# Mutations at the interface of a nanobody with ThiS

The chosen site on the thiamine biosynthesis protein ThiS, from the PVC group of bacteria, posed a problem of mixed chemistry. Mostly loop, with a short helical stretch, it placed greasy side chains among charged and polar ones. A binder had to cover the former without depriving the latter of water or a partner. All structures and binding effects described here were predicted by computation, not measured.

Target sequence: MKIQLNGEEREIENDLTIDSLLKQFHLQVKGVAIELNHQVILPHEWQFVSIREGDAIEIVQFVGGGI

Starting nanobody: QVQLQESGGGLVQPGGSLRLSCIASGRTSSILASGWFRQVPGKERTFVSGITYRRGKAYYVNSVKGRFTISRDRAKNTVYLQMNSLKPEDTAVYYCAASTPDSDELYWGQGTQVTVSS

Co-folded model of the target and the binder:
């Protein structure tokens, strides 16, 4: 199925959750914010949110600042 | 802590219906999302349906869309999965799961067997 990932069209398998998408793309989950169709999805929700055809996903990685 | 208890599984013929219930106890006000997973022997537990508590939005895998409905009764701390038009491929152990901010791991119920066979 086709989605928009950070503004780029990507083809992914069916029945992925946000959590499984992050794992398949080997994305760092720490310090990451996710929007699905312009709504923030909390990290503790990622395993319960499935991805649909044509969804728009924005993944923003925060750079942790050490002092 | 949160404790989860499922009920409503059983044996049903193809085309039949079942309603699963998941009652949460303990620190239930901290739950952010919950839902249902299922497992066939020898395979990994897979996502079926979920509901996010802040927005109350329901999610489904494609194979159950239009047949299964997840809902939540906040007063009873219960999540339901209405399963209609059941097929033999829906046969599995169904697990309730919940997520809280206190842990990186999900809370799980004991599982309830659903068997769809003629």
């Amino acid at each position: 199925m086709k989605i928009q990932l950070n503004g780029e069209e990507r083809e992914i398998e069916n029945d992925l959750t946000i959590d499984s998408l992050l794992k398949q793309f080997h994305l760092q989950v720490k310090g990451v914010a996710i929007e699905l169709n312009h709504q923030v999805i909390l990290p503790h929700e990622w395993q319960f949110v499935s991805i649909r055809e044509g969804d728009a996903i924005e993944i923003v990685q925060f750079v942790g600042g050490g002092i | 802590q949160v404790q989860l208890q499922e009920s409503g599984g059983g044996l049903v013929q193809p085309g039949g219906s079942l309603r699963l219930s998941c009652i949460a106890s303990g620190r239930t006000s901290s739950i952010l999302a919950s839902g249902w997973f299922r497992q066939v022997p020898g395979k990994e537990r897979t996502f079926v349906s979920g509901i996010t508590y802040r927005r109350g939005k329901a999610y489904y895998v494609n194979s159950v869309k239009g047949r299964f409905t997840i809902s939540r009764d906040r007063a009873k701390n219960t999540v339901y999965l209405q399963m209609n038009s059941l097929k033999p491929e829906d046969t599995a152990v169904y697990y309730c799961a919940a997520s809280t901010p206190d842990s990186d791991e999900l809370y799980w119920g004991q599982g309830t067997q659903v068997t769809v066979s003629s």

Residues are numbered sequentially along each chain, not by an antibody scheme. At the start, the nanobody's Ala33, Phe37, Phe47, Ala97, Ser99 and Leu106 surrounded target Phe48. Its CDR2 loop reached target Val40, Glu45 and Val49, while framework backbone formed hydrogen bonds with target Asp15 and Ser50. A script chose the mutations, and each mutant was compared with the template, meaning the best design up to that point.

## 1. G56D

When G56D was introduced into the starting nanobody, predicted binding improved, and the mutant became the template. Neither glycine nor aspartate at this CDR2 position made lasting contact with ThiS, but the neighbours shifted. Binder Arg54 took over the salt bridge to target Glu45 from Arg55 and settled against target Leu42, while Arg55 met target Gln39. Binder Ser99 lost its packing with target Phe48. The aspartate may have acted indirectly, by reshaping a positively charged loop.

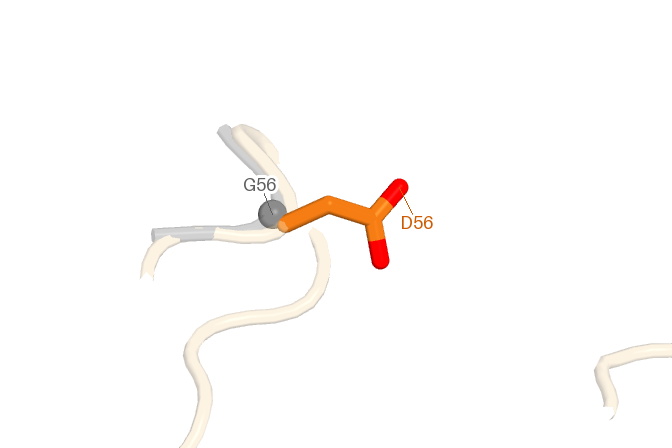
The G56D site, with no target residue near enough to draw; close-ups show old side chains in gray, new ones in orange and target residues in blue. Throughout, dashed lines are the polar contacts of just the one model drawn; the discussion ignores those that don't recur across predictions.

## 2. K57H and Y59L

The K57H/Y59L mutant looked like a far worse binder than the template in the prediction. In CDR2, Lys57 had made no steady contact, whereas Tyr59 had rested on target Val49. Leucine may have covered that valine less well, but the mutant could not be placed reliably on ThiS, so neither mutation could be singled out.

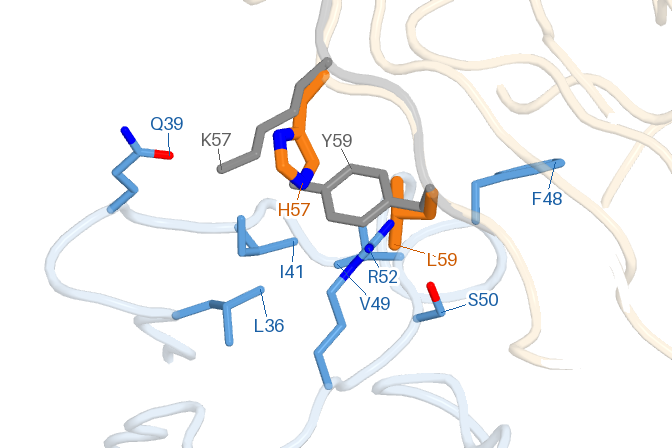
K57H and Y59L overlaid on the template's pose, near target Ile41, Val49 and Arg52.

## 3. S99K

S99K, applied to the template, yielded a much looser predicted binder. Ser99 in CDR3 had lain against target His44 and hydrogen-bonded to its backbone. No dependable binding geometry emerged with lysine, which lacks the hydroxyl and may have been too long for the space available in this template.

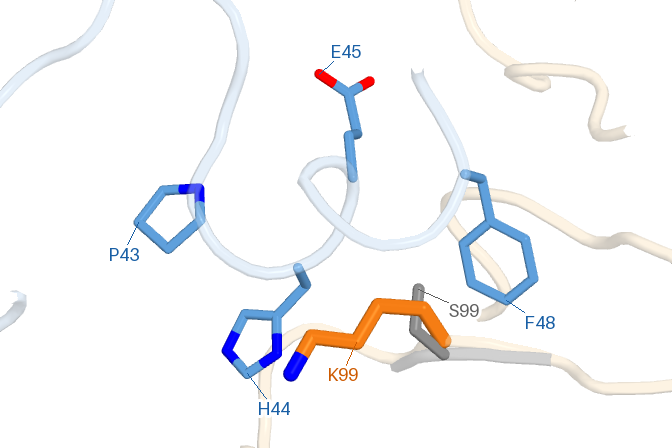
S99K overlaid on the template's pose, beside target His44, Glu45 and Phe48.

## 4. T52K and Y59D

With T52K and Y59D in place, the binder was predicted to underperform the template badly. These CDR2 positions had contacted target Glu45 and Val49, respectively. Lysine could in principle pair with the glutamate, but aspartate is a poor cover for valine. The modelled complex was too uncertain to test either idea.

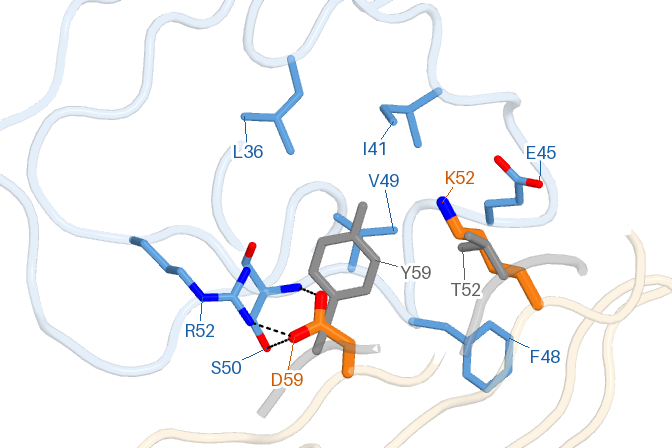
T52K and Y59D, with target Glu45, Phe48 and Val49.

## 5. A97P and L106F

When A97P and L106F were introduced, computed binding was greatly weakened, and no credible pose remained. Both CDR3 residues had bordered target Phe48, with Leu106 also touching target Gln47. Proline could have disturbed the backbone, or the added ring could have crowded a snug fit.

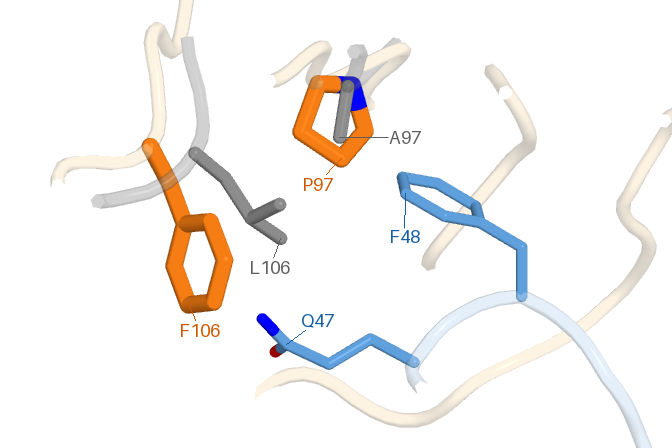
A97P and L106F overlaid on the template's pose, beside target Gln47 and Phe48.

## 6. A98K and S99H

The A98K/S99H mutant was predicted to be a far poorer binder than the template. In CDR3, Ala98 had only grazed target Phe48, and Ser99 had bonded to the backbone of target His44. Added bulk or loss of the hydroxyl might have been responsible, but the new contacts could not be established.

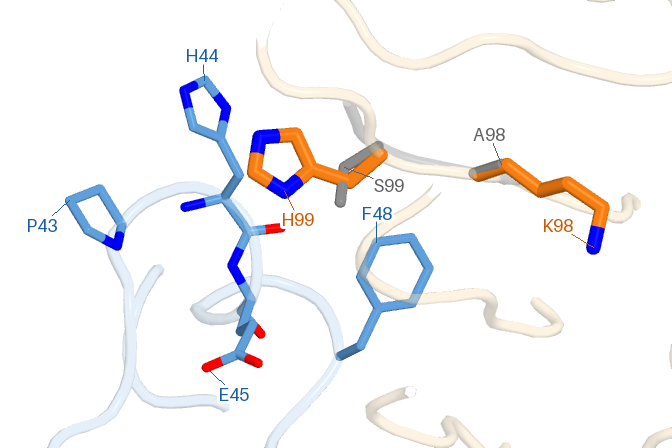
A98K and S99H overlaid on the template's pose, near target His44 and Phe48.

## 7. G35M

G35M yielded a binder expected to hold ThiS much more loosely, with no trustworthy docking. Gly35 in CDR1 had made only slight contact with target Phe48. Methionine would ordinarily suit an aromatic neighbour, so the result suggested that glycine had been leaving room for the target's ring.

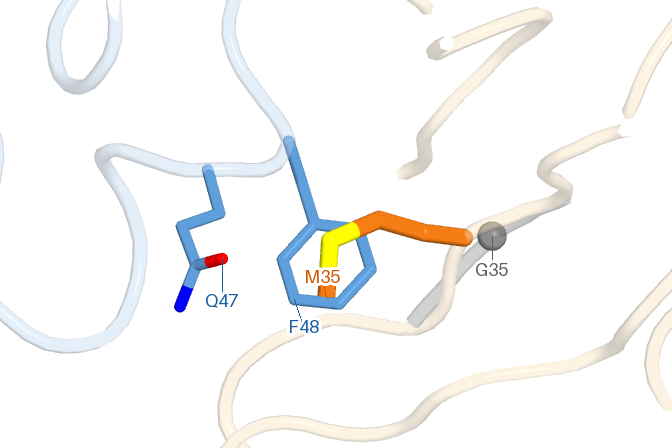
G35M overlaid on the template's pose, beside target Gln47 and Phe48.

## 8. A33N and Y59M

With A33N and Y59M in place, the binder fell far short of the template in predicted binding. Ala33 in CDR1 had fitted against target Glu45 and Phe48, where a larger, polar amide might sit poorly. Methionine also replaced the ring covering target Val49. The pose was too doubtful to separate these effects.

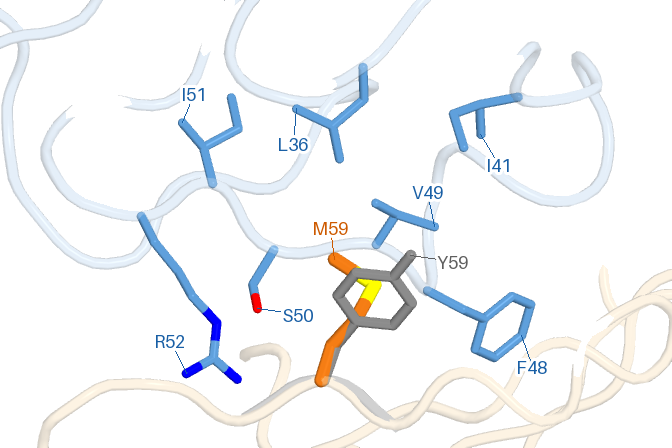
Y59M overlaid on the template's pose, near target Ile41, Phe48 and Val49.

## 9. R55Y and Y59I

When R55Y and Y59I were introduced, predicted binding dropped sharply. Binder Arg55 had leaned on target Gln39, and Tyr59 on target Val49. Both replacements offered nonpolar surface, though in different shapes, and no reliable complex was obtained to show which mattered.

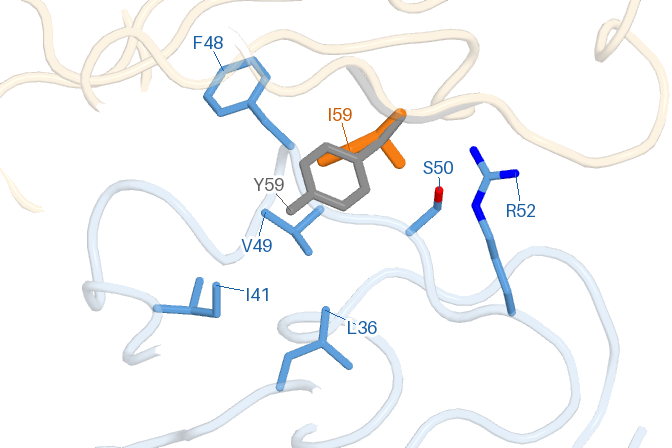
Y59I overlaid on the template's pose, near target Leu36, Ile41 and Val49.

## 10. G50E and Y59F

The G50E/Y59F mutant looked far weaker than the template in the calculation, and its position on ThiS was unresolved. At the binder's Val49-facing position, phenylalanine removed only a hydroxyl. Glutamate was the more drastic change, adding bulk and charge where CDR2 Gly50 had brushed target Phe48. It was the likelier cause, although untested alone.

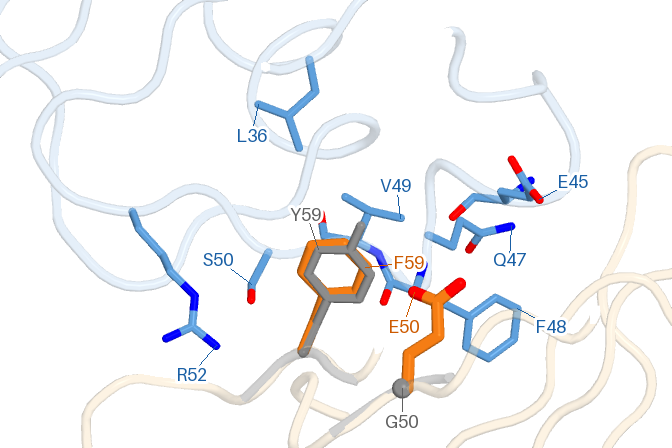
G50E and Y59F overlaid on the template's pose, near target Glu45, Phe48 and Val49.

## 11. L32G and S99K

L32G and S99K, applied together, yielded a tighter predicted binder, which became the template. Leu32 in CDR1 had pressed against target His44, whereas glycine only skimmed His44 and Glu45. Binder Lys99 lay against target His44 and Phe48, and binder Pro101 also met His44. Hydrogen bonds from binder residues 99, 100 and 103 to that histidine were lost.

S99K alone had fared very poorly in mutant 3, so removing the leucine probably made room for the lysine, whose long hydrocarbon stem can lie along rings. L32G was not tested alone.

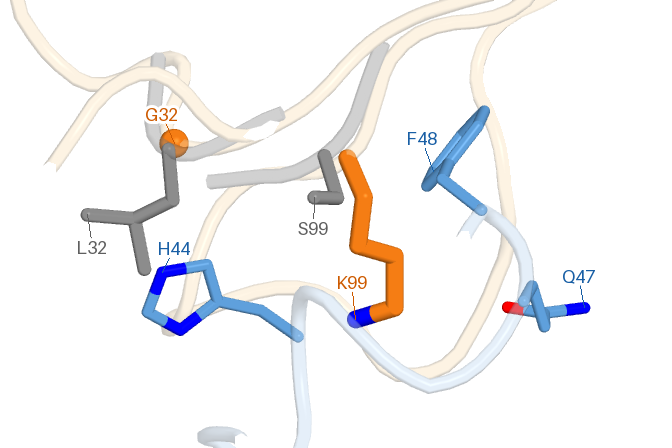
L32G and S99K, with target His44, Gln47 and Phe48.

## 12. T52V and R55I

With T52V and R55I in place, the binder outperformed the template in predicted binding, and both mutations were carried forward. Valine kept threonine's branched shape and its contact with target Glu45, with a methyl replacing the hydroxyl. Binder Arg55 had by then only brushed target Gln39 and Val40, whereas isoleucine nestled against Gln39. Trading little-used polar groups for compact nonpolar ones may have helped, but the credit could not be divided.

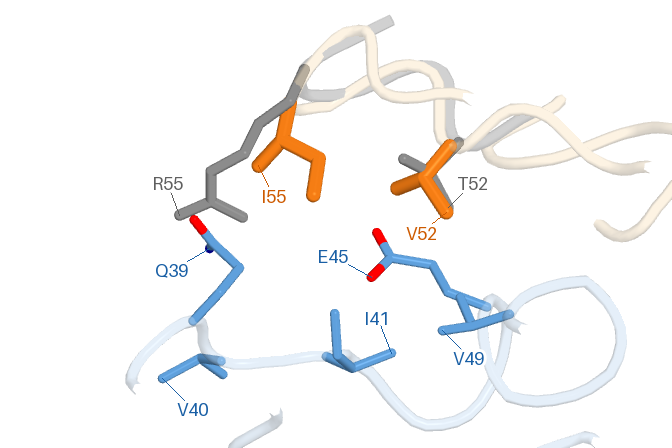
T52V and R55I, with target Gln39, Val40 and Glu45.

## 13. S34A

When S34A was introduced, predicted binding was essentially unchanged, and the template kept its serine. Both residues at this CDR1 position made only marginal contact with target Phe48, suggesting that the hydroxyl contributed little.

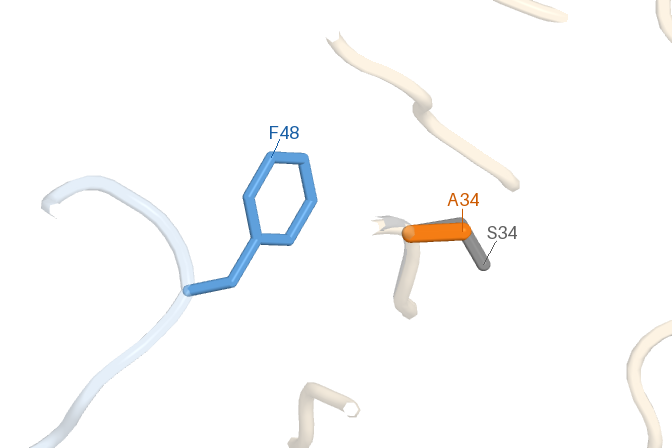
S34A, beside target Phe48.

## 14. S34L and G50R

The S34L/G50R mutant was modelled as a far worse binder than the template, without a convincing pose. Two small binder residues at the edge of target Phe48 had become large ones. As with G50E, filling the space at position 50 was a plausible cause, though leucine might also have disturbed the fold.

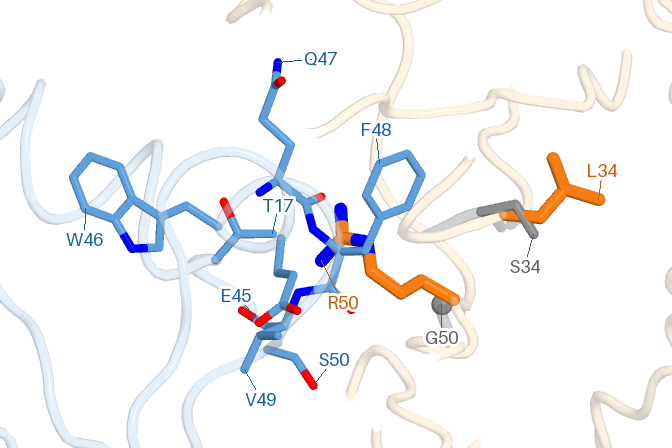
S34L and G50R overlaid on the template's pose, near target Glu45, Phe48 and Val49.

## 15. G32K

G32K yielded a much looser predicted binder. Binder Gly32 had lightly touched target His44, and the lysine mutant could not be positioned with confidence. A long, positive side chain here may have crowded and repelled binder Lys99 beside the same histidine.

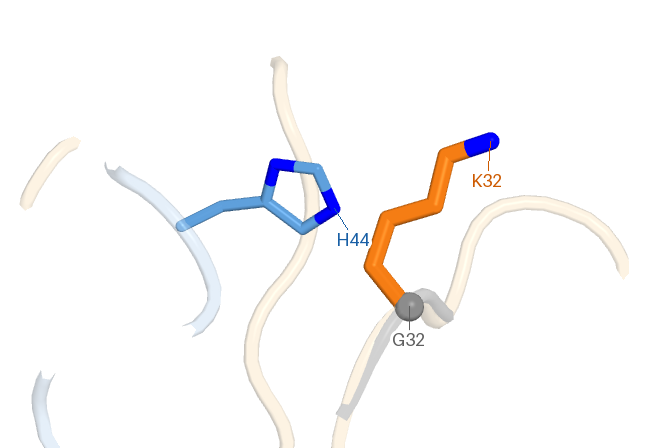
G32K overlaid on the template's pose, beside target His44.

## 16. S34G and R54L

With S34G and R54L in place, the binder was predicted to underperform the template. Glycine kept the faint contact of binder Ser34 with target Phe48. Binder Arg54 had hydrogen-bonded to the backbone of target Val40, lain against Leu42 and formed a salt bridge with Glu45, whereas leucine merely grazed the latter two. These losses probably explained the decline, although glycine's flexibility could have contributed.

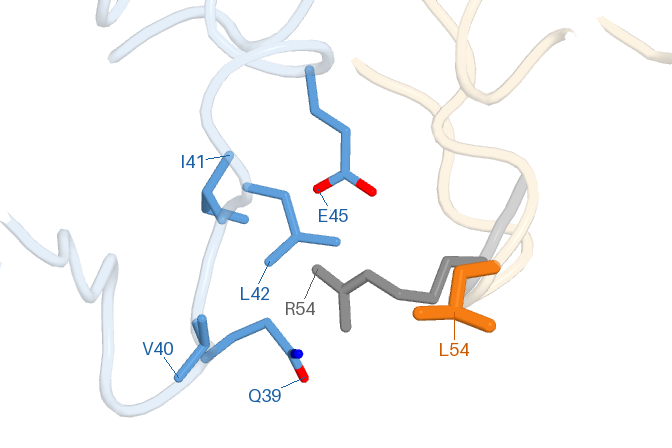
R54L, with target Val40, Leu42 and Glu45.

## 17. G35N and Y59T

When G35N and Y59T were introduced, computed binding was severely weakened and the pose became unreliable. Asparagine added a polar side chain to the binder beside target Phe48, while threonine offered less cover for target Val49. The result agreed with the crowding inferred for G35M but did not isolate it.

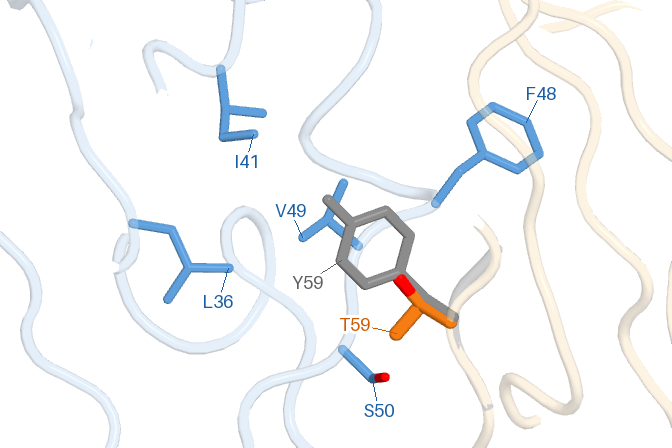
Y59T overlaid on the template's pose, near target Ile41, Phe48 and Val49.

## 18. G32Y

The G32Y mutant looked like a far worse binder than the template in the prediction. Tyrosine made fuller contact with target His44 than glycine had, but binder Ala33 lost its contact with target Glu45. The ring may have displaced its neighbours, although these small changes did not fully explain so large a decline.

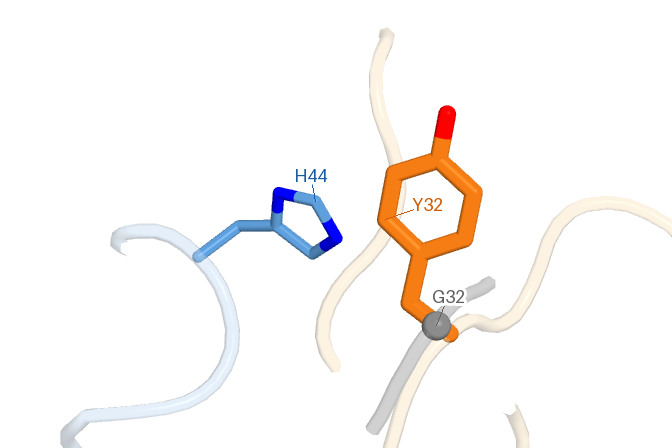
G32Y, beside target His44.

## 19. G32S and G35P

G32S and G35P together yielded a far looser predicted binder. Serine, like glycine, scarcely touched target His44, while proline sat directly against target Phe48. However, binder Ala97 lost contact with Phe48, binder Ala33 with target Glu45, and binder Phe47 with target Ser50. Proline may have pushed the target out of its seat, though a role for serine was not excluded.

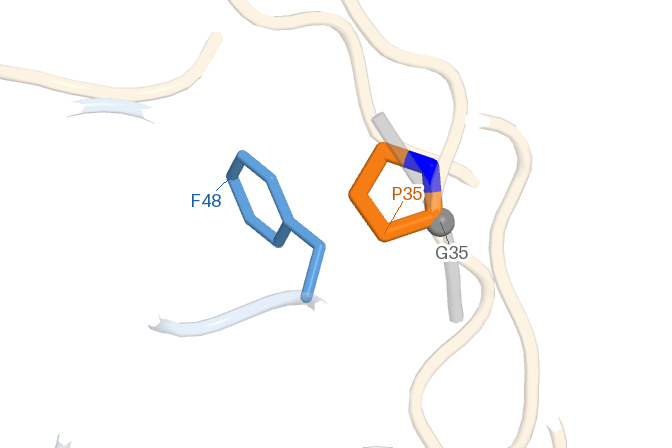
G35P, beside target Phe48.

## The final design and what the site favored

The best design was mutant 12, carrying L32G, T52V, R55I, G56D and S99K. It had a confidently modelled interface and was predicted to bind far better than the starting nanobody.

Final sequence: QVQLQESGGGLVQPGGSLRLSCIASGRTSSIGASGWFRQVPGKERTFVSGIVYRIDKAYYVNSVKGRFTISRDRAKNTVYLQMNSLKPEDTAVYYCAAKTPDSDELYWGQGTQVTVSS

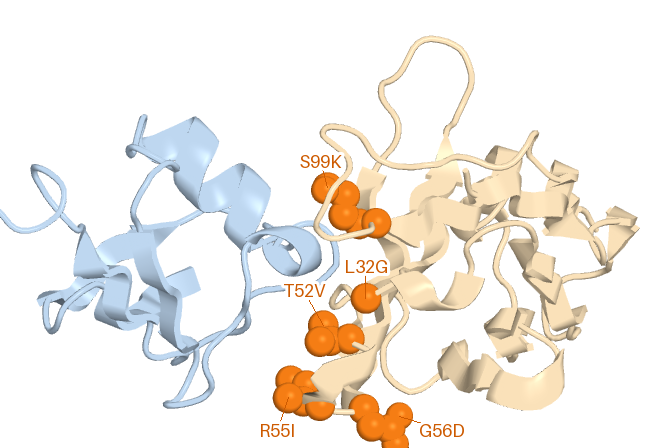
The final complex, with ThiS in pale blue, the nanobody in pale orange and side chains that differ from the start as orange spheres.

The predictions favored a roomy, largely nonpolar pocket for target Phe48, lined by binder Ala33, Phe37, Phe47, Ala97, Leu106 and the stem of Lys99. They favored glycine at binder positions 35 and 50, and accepted serine or alanine at 34. Beside target His44, binder Lys99 was favored only together with Gly32, with Pro101 adding contact.

In CDR2, the favored arrangement had Arg54 pairing with target Glu45 and the Val40 backbone, Asp56 apparently helping indirectly, and compact, nonpolar Val52 and Ile55 against target Glu45 and Gln39. Binder Tyr59 on target Val49 appeared worth keeping, although its unfavorable replacements always came with another mutation. Framework Tyr60 and Asn62 retained their backbone hydrogen bonds to target Ser50 and Asp15.

The predictions disfavored filling the space around target Phe48, placing bulk at binder position 32 alongside Lys99, and, less certainly, removing binder Arg54. Near the target's two rings, leaving room appeared to matter more than adding contact.